# Fitting a nanobody to a RelE/ParE family toxin

The surface this nanobody covers is a helix and its neighbouring loops on a type II toxin-antitoxin system RelE/ParE family toxin from Parabacteroides. All structures and binding outcomes here are computed predictions, not measurements.

Target sequence: MVKPLNPTWLPQAKKQLKEIYTFYKSMSNGKVVRKRIDPIIDAANCLVSQPLMGKVEIVDPKNKQVFRSFVVGDYKIIYYIRKDIIKIAAIFDCRQNPSNLNKMLKL

Starting nanobody, numbered sequentially along the chain: QWQLVESGGGLVQAGGSLRLSCTASGFTLSTFHMGWYRQTAGNEREWVAFISTLGNAYYADSVKGRFTISRDNAKNTVYLQMNSLKPEDTAVYYCAATRPGSRLRSWGQGTPVTVSS

Predicted complex (target, then binder):
């Protein structure tokens, strides 16, 4: 029996997901929070099964790390693949300045 | 005992449409992610579309806006509606089932699609 794989949520992505949760929780009831959060979590879990769903977004010139992105609603899931593990590096709000993504990934 | 059987492939002119079906037997489709893949001679299988157990659909860039994946759990079947077909869509199309948290795929036998100009 093969153990199910899960994506690894890196600290920045965990924080960003919590910030999204907290924002909508403070403004509305739990149904709205779920409508914002659940699609992000579902997409991240689907990336385990089909990692190529996302497009190449940024290649770190220093270490050649390939960051992929996948759009879910108003957000991008920013991830990379290492040793068959999906690493969720950031949840980027697409409504902000696109240049903030480089800062978020420390590029 | 459990298998996926694709149907609906064939020859069609560019600009035309086809609807592919993939029916599962021996297992219940509803607990699996389902996908469509395609393969041309001498190449690796290329991902086309994916539908999660929750019904959320995802597409490769090359087919977005032209192809639609759907599932009918009551009929134990997944569909690929292919519109605005191009010669580049010519391939053998495969259905695949994947458990959540796995990349291991259970494949169908494939249905050939030929798009001529």
């Amino acid at each position: 029996m093969v153990k199910p794989l899960n994506p690894t949520w890196l600290p920045q992505a965990k924080k960003q997901l919590k910030e999204i949760y907290t924002f909508y929780k403070s403004m509305s009831n739990g149904k709205v929070v779920r409508k914002r959060i659940d699609p992000i979590i579902d997409a991240a879990n689907c990336l385990v099964s089909q990692p190529l769903m996302g497009k190449v977004e940024i290649v770190d010139p220093k270490n050649k790390q390939v960051f992929r992105s996948f759009v879910v609603g108003d957000y991008k899931i920013i991830y990379y693949i290492r040793k068959d593990i999906i690493k969720i590096a950031a949840i980027f709000d697409c409504r902000q300045n696109p240049s903030n993504l480089n800062k978020m990934l420390k590029l | 005992q459990w298998q996926l059987v694709e149907s609906g492939g064939g020859l069609v002119q560019a600009g035309g449409s086809l609807r592919l079906s993939c029916t599962a037997s021996g297992f219940t489709l509803s607990t699996f992610h389902m996908g469509w893949y395609r393969q041309t001679a001498g190449n690796e299988r290329e991902w086309v579309a994916f539908i999660s157990t929750l019904g959320n659909a995802y597409y490769a860039d090359s087919v977005k806006g032209r192809f639609t994946i759907s599932r009918d759990n009551a009929k134990n079947t997944v569909y690929l509606q292919m519109n605005s077909l191009k010669p580049e869509d010519t391939a053998v199309y495969y259905c695949a089932a994947t458990r959540p948290g796995s990349r291991l795929r259970s494949w169908g036998q494939g249905t050939p699609v030929t798009v001529s100009s």

At the start, the binder's CDR2 lies against target D42 and C46, its framework meets target Q50 and M53, and its CDR3 reaches target L5, V48, S49 and D84. Each variant is built on and compared with the incumbent, the best design so far.

## The CDR loops along the helix

Does G101F+R103W improve predicted binding? No, it makes it worse. In CDR3, F101 trades a backbone hydrogen bond with target L5 for contact with target P7 and N45. W103 still touches target D84 but loses arginine's salt bridge and hydrogen bonds. That loss is a plausible cause, though neither substitution is tested alone.

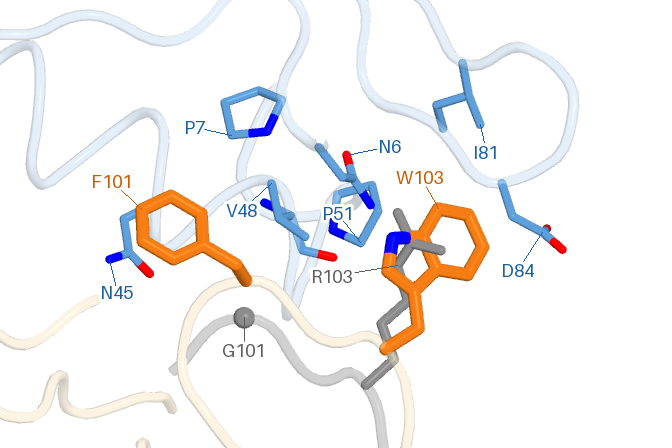
G101F+R103W near target P7, N45, V48 and D84, with old side chains gray, new ones orange and target residues blue. The close-ups each come from a single predicted structure, whose polar contacts are dashed; some don't hold up in repeat predictions, and the text doesn't count them.

Is S52Q worth synthesizing for tighter binding? No, it is predicted to bind far worse. Binder S52 in CDR2 only grazes target D42 and C46, and with glutamine the nanobody cannot be placed reliably. There may be too little room for a longer side chain.

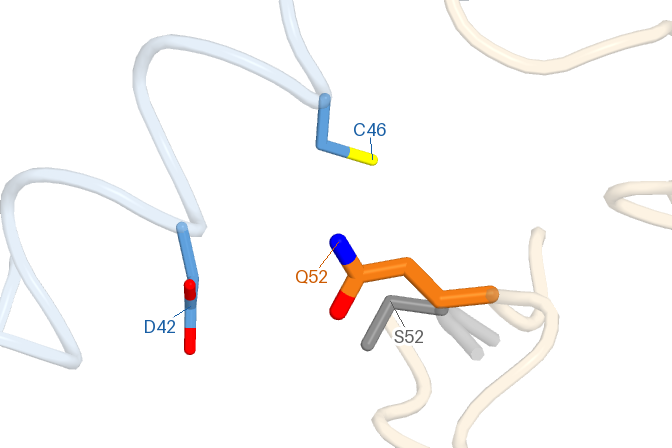
S52Q beside target D42 and C46.

How does L54R+G101W fare against the incumbent? It is predicted to fare better, and both substitutions are carried forward. R54 rests against target D42, as leucine did. W101 gives up glycine's bond to target L5 and spreads over target P7, I41, A44, N45 and V48, a largely nonpolar patch that should suit an indole ring. Binder H33 gains a hydrogen bond to target N45, while binder Y58 loses one to target D42.

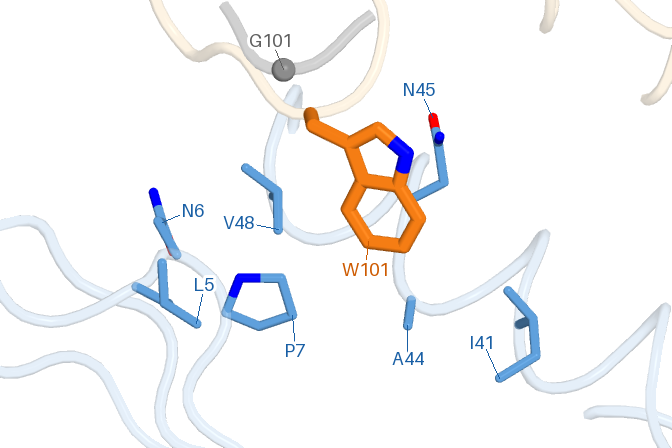
G101W among target P7, I41, A44, N45 and V48.

Does P100N+W101H improve modelled binding? No, it weakens it. Binder P100 brushes target N45, whereas N100 finds no lasting partner. H101 leaves the nonpolar patch to touch target P4 and hydrogen-bond with target L5 and N6. These polar contacts may be poor compensation for the tryptophan, although losing the proline could also matter.

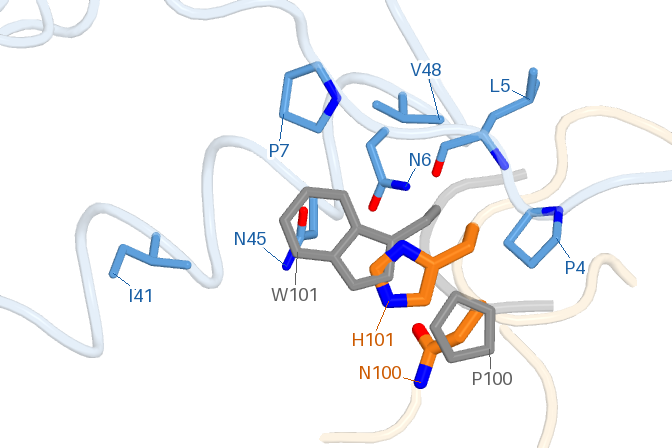
P100N+W101H with target P4, L5, N6, P7 and N45.

Is W101G+R105P worth making for a tighter grip? No, it is expected to bind worse. G101 abandons the patch and returns to its backbone bond with target L5. P105 loses the hydrogen bond that arginine donates to the backbone of target S49. Either loss could explain the result.

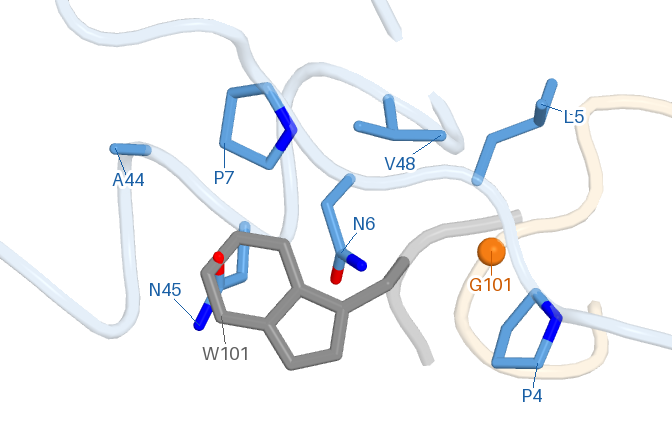
W101G near target L5, P7, A44, N45 and V48.

## Around target N45 to M53

How does F50W compare with the incumbent? Its predicted binding is worse. Binder F50 in CDR2 lies against target C46, S49, Q50 and M53, and tryptophan keeps all but C46. Binder R103 also slips off target V48, suggesting that the larger ring shifts the fit in this setting.

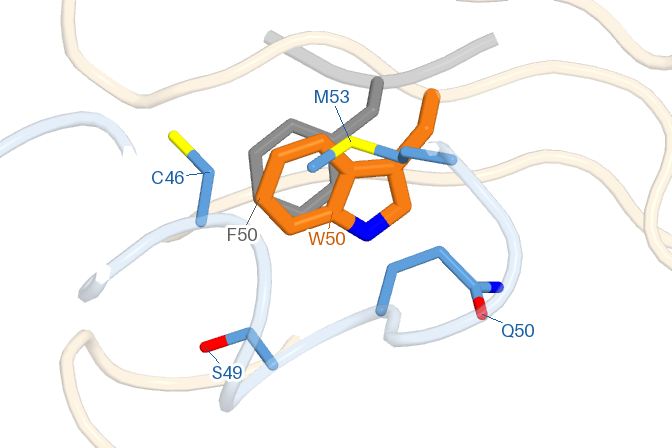
F50W against target C46, S49, Q50 and M53.

Does F50T strengthen predicted binding? No, it makes it worse. Threonine holds none of the phenylalanine's contacts, probably because it is too short to reach. Binder Y58 regains its hydrogen bond to target D42, but apparently this does not make up the loss.

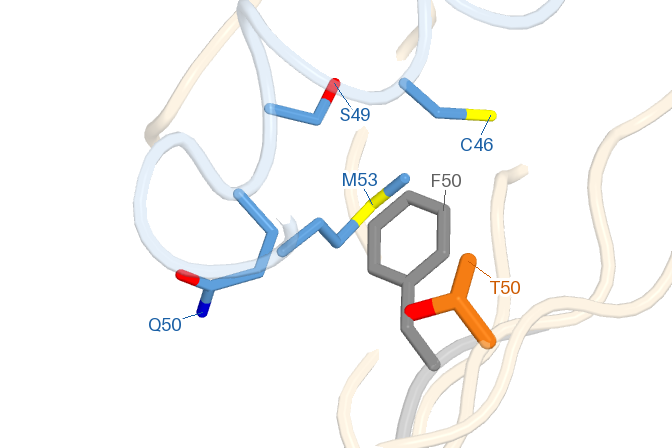
F50T with target C46, S49, Q50 and M53.

Is W101G alone worth synthesizing? No, weaker binding is predicted. Glycine recovers the backbone bond to target L5 but uncovers the nonpolar patch, and binder H33 loses its bond to target N45. Because binder R54 stays in place, this variant isolates a benefit from the tryptophan.

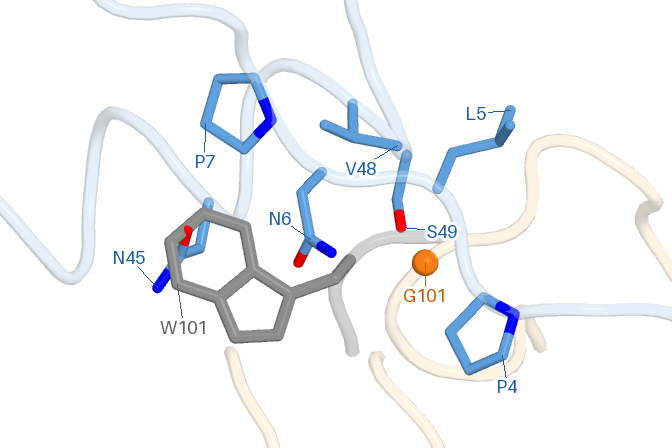
W101G beside target L5, P7, N45 and V48.

How does F50L+Y58E fare? It fares far worse in the prediction, which finds no dependable binding arrangement. In the incumbent, F50 covers the area around target C46, and Y58 leans on target M53 and F70. Removing both rings while putting a negative charge near target D42 could be costly, but there are no new contacts to confirm this.

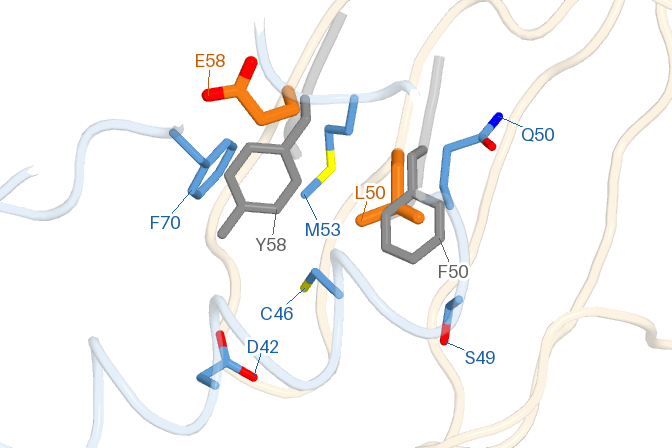
F50L+Y58E with target D42, C46, M53 and F70.

Does F50Q+T98F improve computed binding? No, it makes it far worse. Q50 replaces broad aromatic contact with a hydrogen bond to the backbone of target C46. In CDR3, F98 touches target S49 as threonine did, while binder R105 loses its bond to that residue. Lost packing at binder position 50 and added bulk at 98 may both contribute.

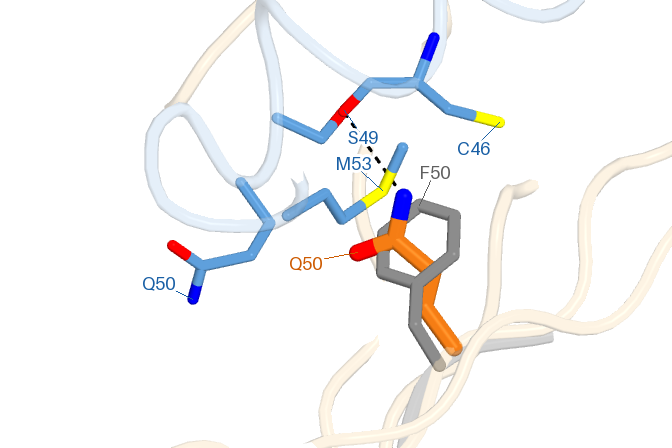
F50Q near target C46, S49, Q50 and M53.

Is F50T+R105K a good candidate for synthesis? No, it is expected to bind worse. T50 again has no stable contact, while K105 preserves arginine's hydrogen bond to the backbone of target S49. Since F50T also loses on its own, the missing ring is the likelier cause.

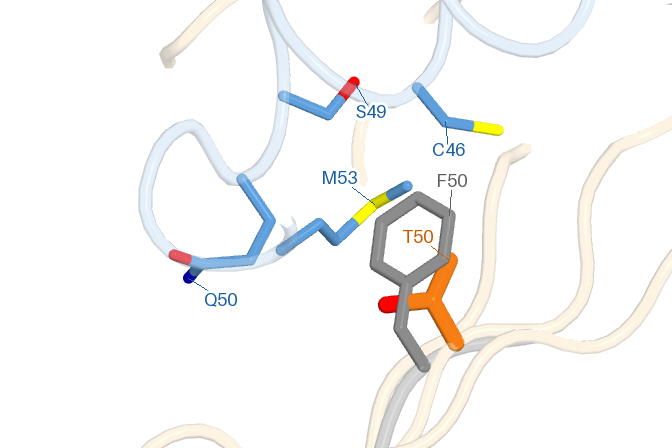
F50T beside target C46, S49, Q50 and M53.

## The helix face and its flanks

How does Y58F+R105K fare against the incumbent? It is predicted to fare better and becomes the incumbent. Y58 touches target M53 and F70, whereas F58 settles against target D42, A43, C46, F70 and V72. Shedding the hydroxyl may let the ring sit closer on this mostly nonpolar surface. K105 keeps the bond to target S49, and binder F50 moves off target S49 and Q50. Neither substitution is isolated, so the gain belongs to the pair.

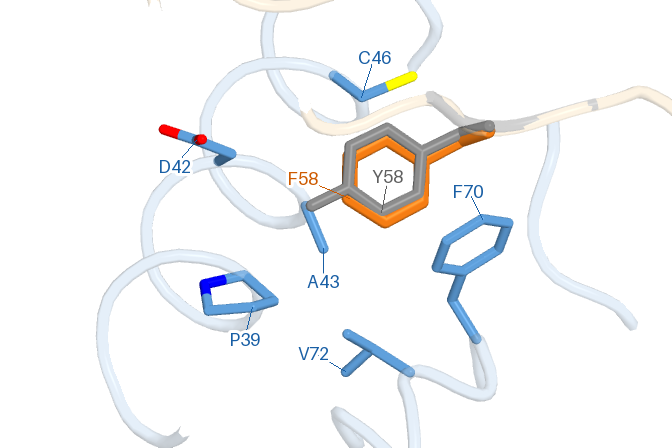
Y58F among target D42, A43, C46, F70 and V72, with the old binder laid onto the new pose.

Does W101G improve predicted binding in this incumbent? No, it makes it worse. The tryptophan's cover of the nonpolar patch and its backbone bond to target N45 give way to glycine's bond with target L5. Binder H33 also lets go of target N45, so the large ring may help seat other parts of the interface.

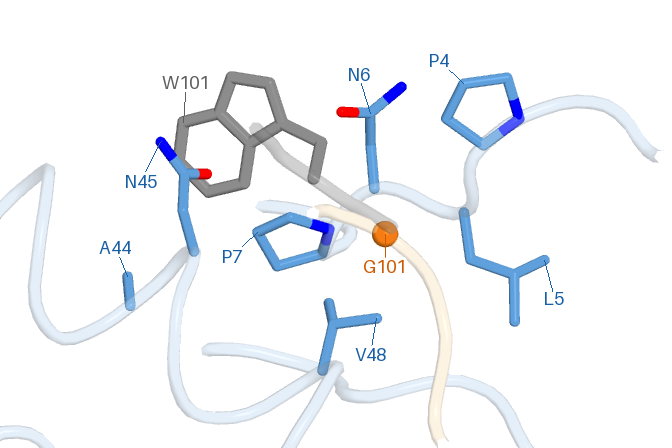
W101G with target L5, P7, A44, N45 and V48.

Is P100S worth synthesizing for tighter binding? No, it is predicted to bind far worse. Proline only skims target N45 and serine only skims target L5, so their own contacts do not explain so large a drop. Binder H33 loses target N45 and binder W47 loses target C46, hinting that the rigid proline holds CDR3 in a useful shape.

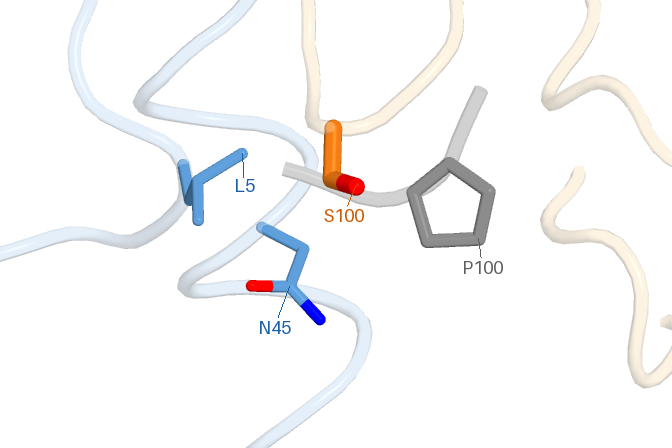
P100S near target L5 and N45.

How does R54P compare? It fares far worse in the modelling. In this incumbent, R54 forms salt bridges with target D38 and D42, and proline keeps no regular contact at all. The positive charge probably suits this acidic stretch, though proline may also distort CDR2.

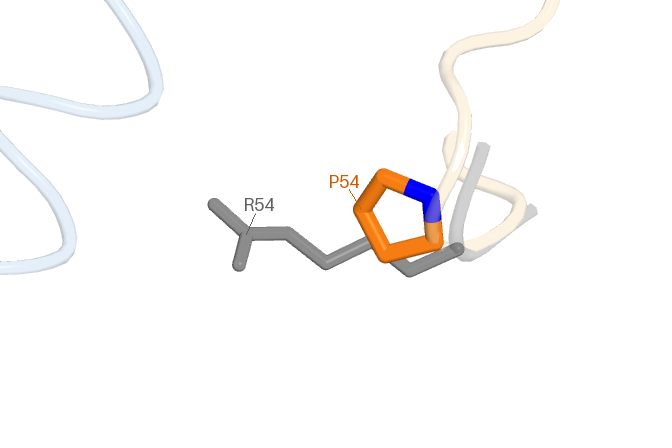
R54P, with the old binder laid onto the new pose and no target residue close enough to draw.

Does F50W improve predicted binding now that the binder carries F58 and K105? Yes, and it is carried forward. Here F50 touches target N45 and C46, and tryptophan keeps both while extending to target D42. The same substitution loses earlier, when the ring faces target S49, Q50 and M53, so the shifted position appears to make room for it.

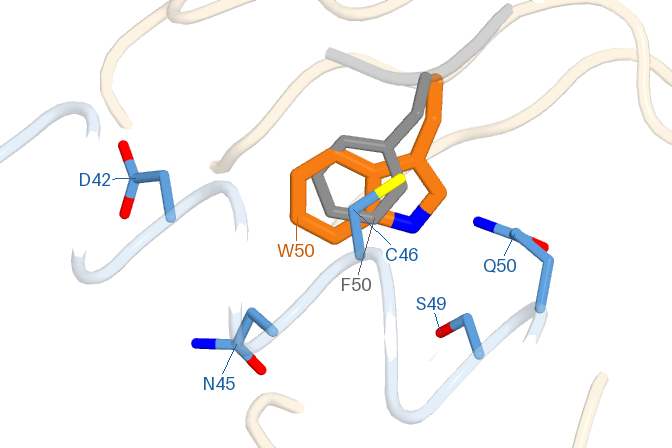
F50W against target D42, N45 and C46.

Is S102G worth making? No, it is expected to bind worse. Binder S102 has only glancing contact with target V48 and S49. Glycine adds a backbone hydrogen bond to target S49, but binder K105 loses its own bond there and binder R103 leaves target V48. A more flexible CDR3 may be rearranging unfavorably.

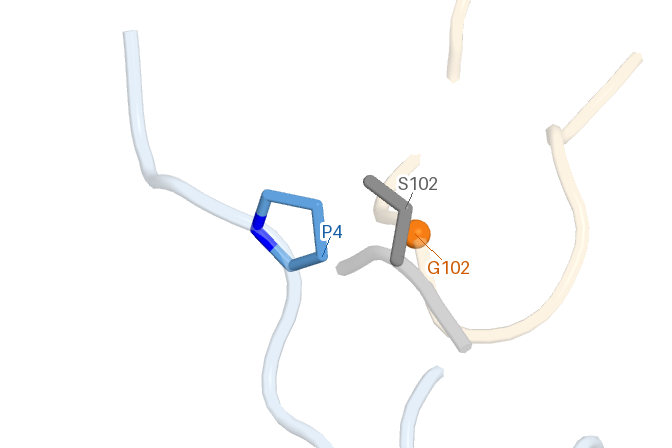
S102G with target P4.

## The whole interface

The best design carries F50W+L54R+Y58F+G101W+R105K. It is predicted to bind far better than the start, with a confidently modelled interface.

Final sequence: QWQLVESGGGLVQAGGSLRLSCTASGFTLSTFHMGWYRQTAGNEREWVAWISTRGNAFYADSVKGRFTISRDNAKNTVYLQMNSLKPEDTAVYYCAATRPWSRLKSWGQGTPVTVSS

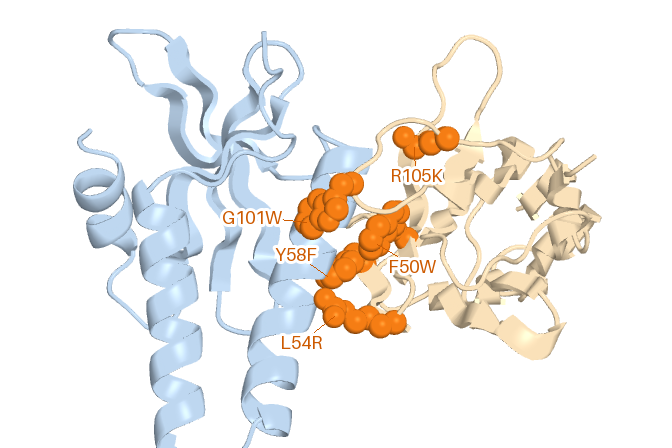
The final complex, with the target pale blue, the binder pale orange and side chains that differ from the start as orange spheres.

The predictions favor aromatic side chains along the target helix. Binder position 101 wants tryptophan over target P7, I41 and A44, and phenylalanine at 58, introduced together with K105, suits target A43, C46 and F70. Binder position 50 wants a ring too, with tryptophan preferred only once F58 and K105 are present.

Polar contacts surround this core. Binder R54 pairs with target D38 and D42, and binder R103 with target D84. Binder S52 and N56 hydrogen-bond to target D42, H33 to target N45, Y37 to target Q50, and K105 to the backbone of target S49.

In the binder, the predictions argue against short or polar replacements for the rings, glutamine at 52 and proline at 54. They also favor keeping P100 and S102, which hardly meet the target but seem to shape the loop that does.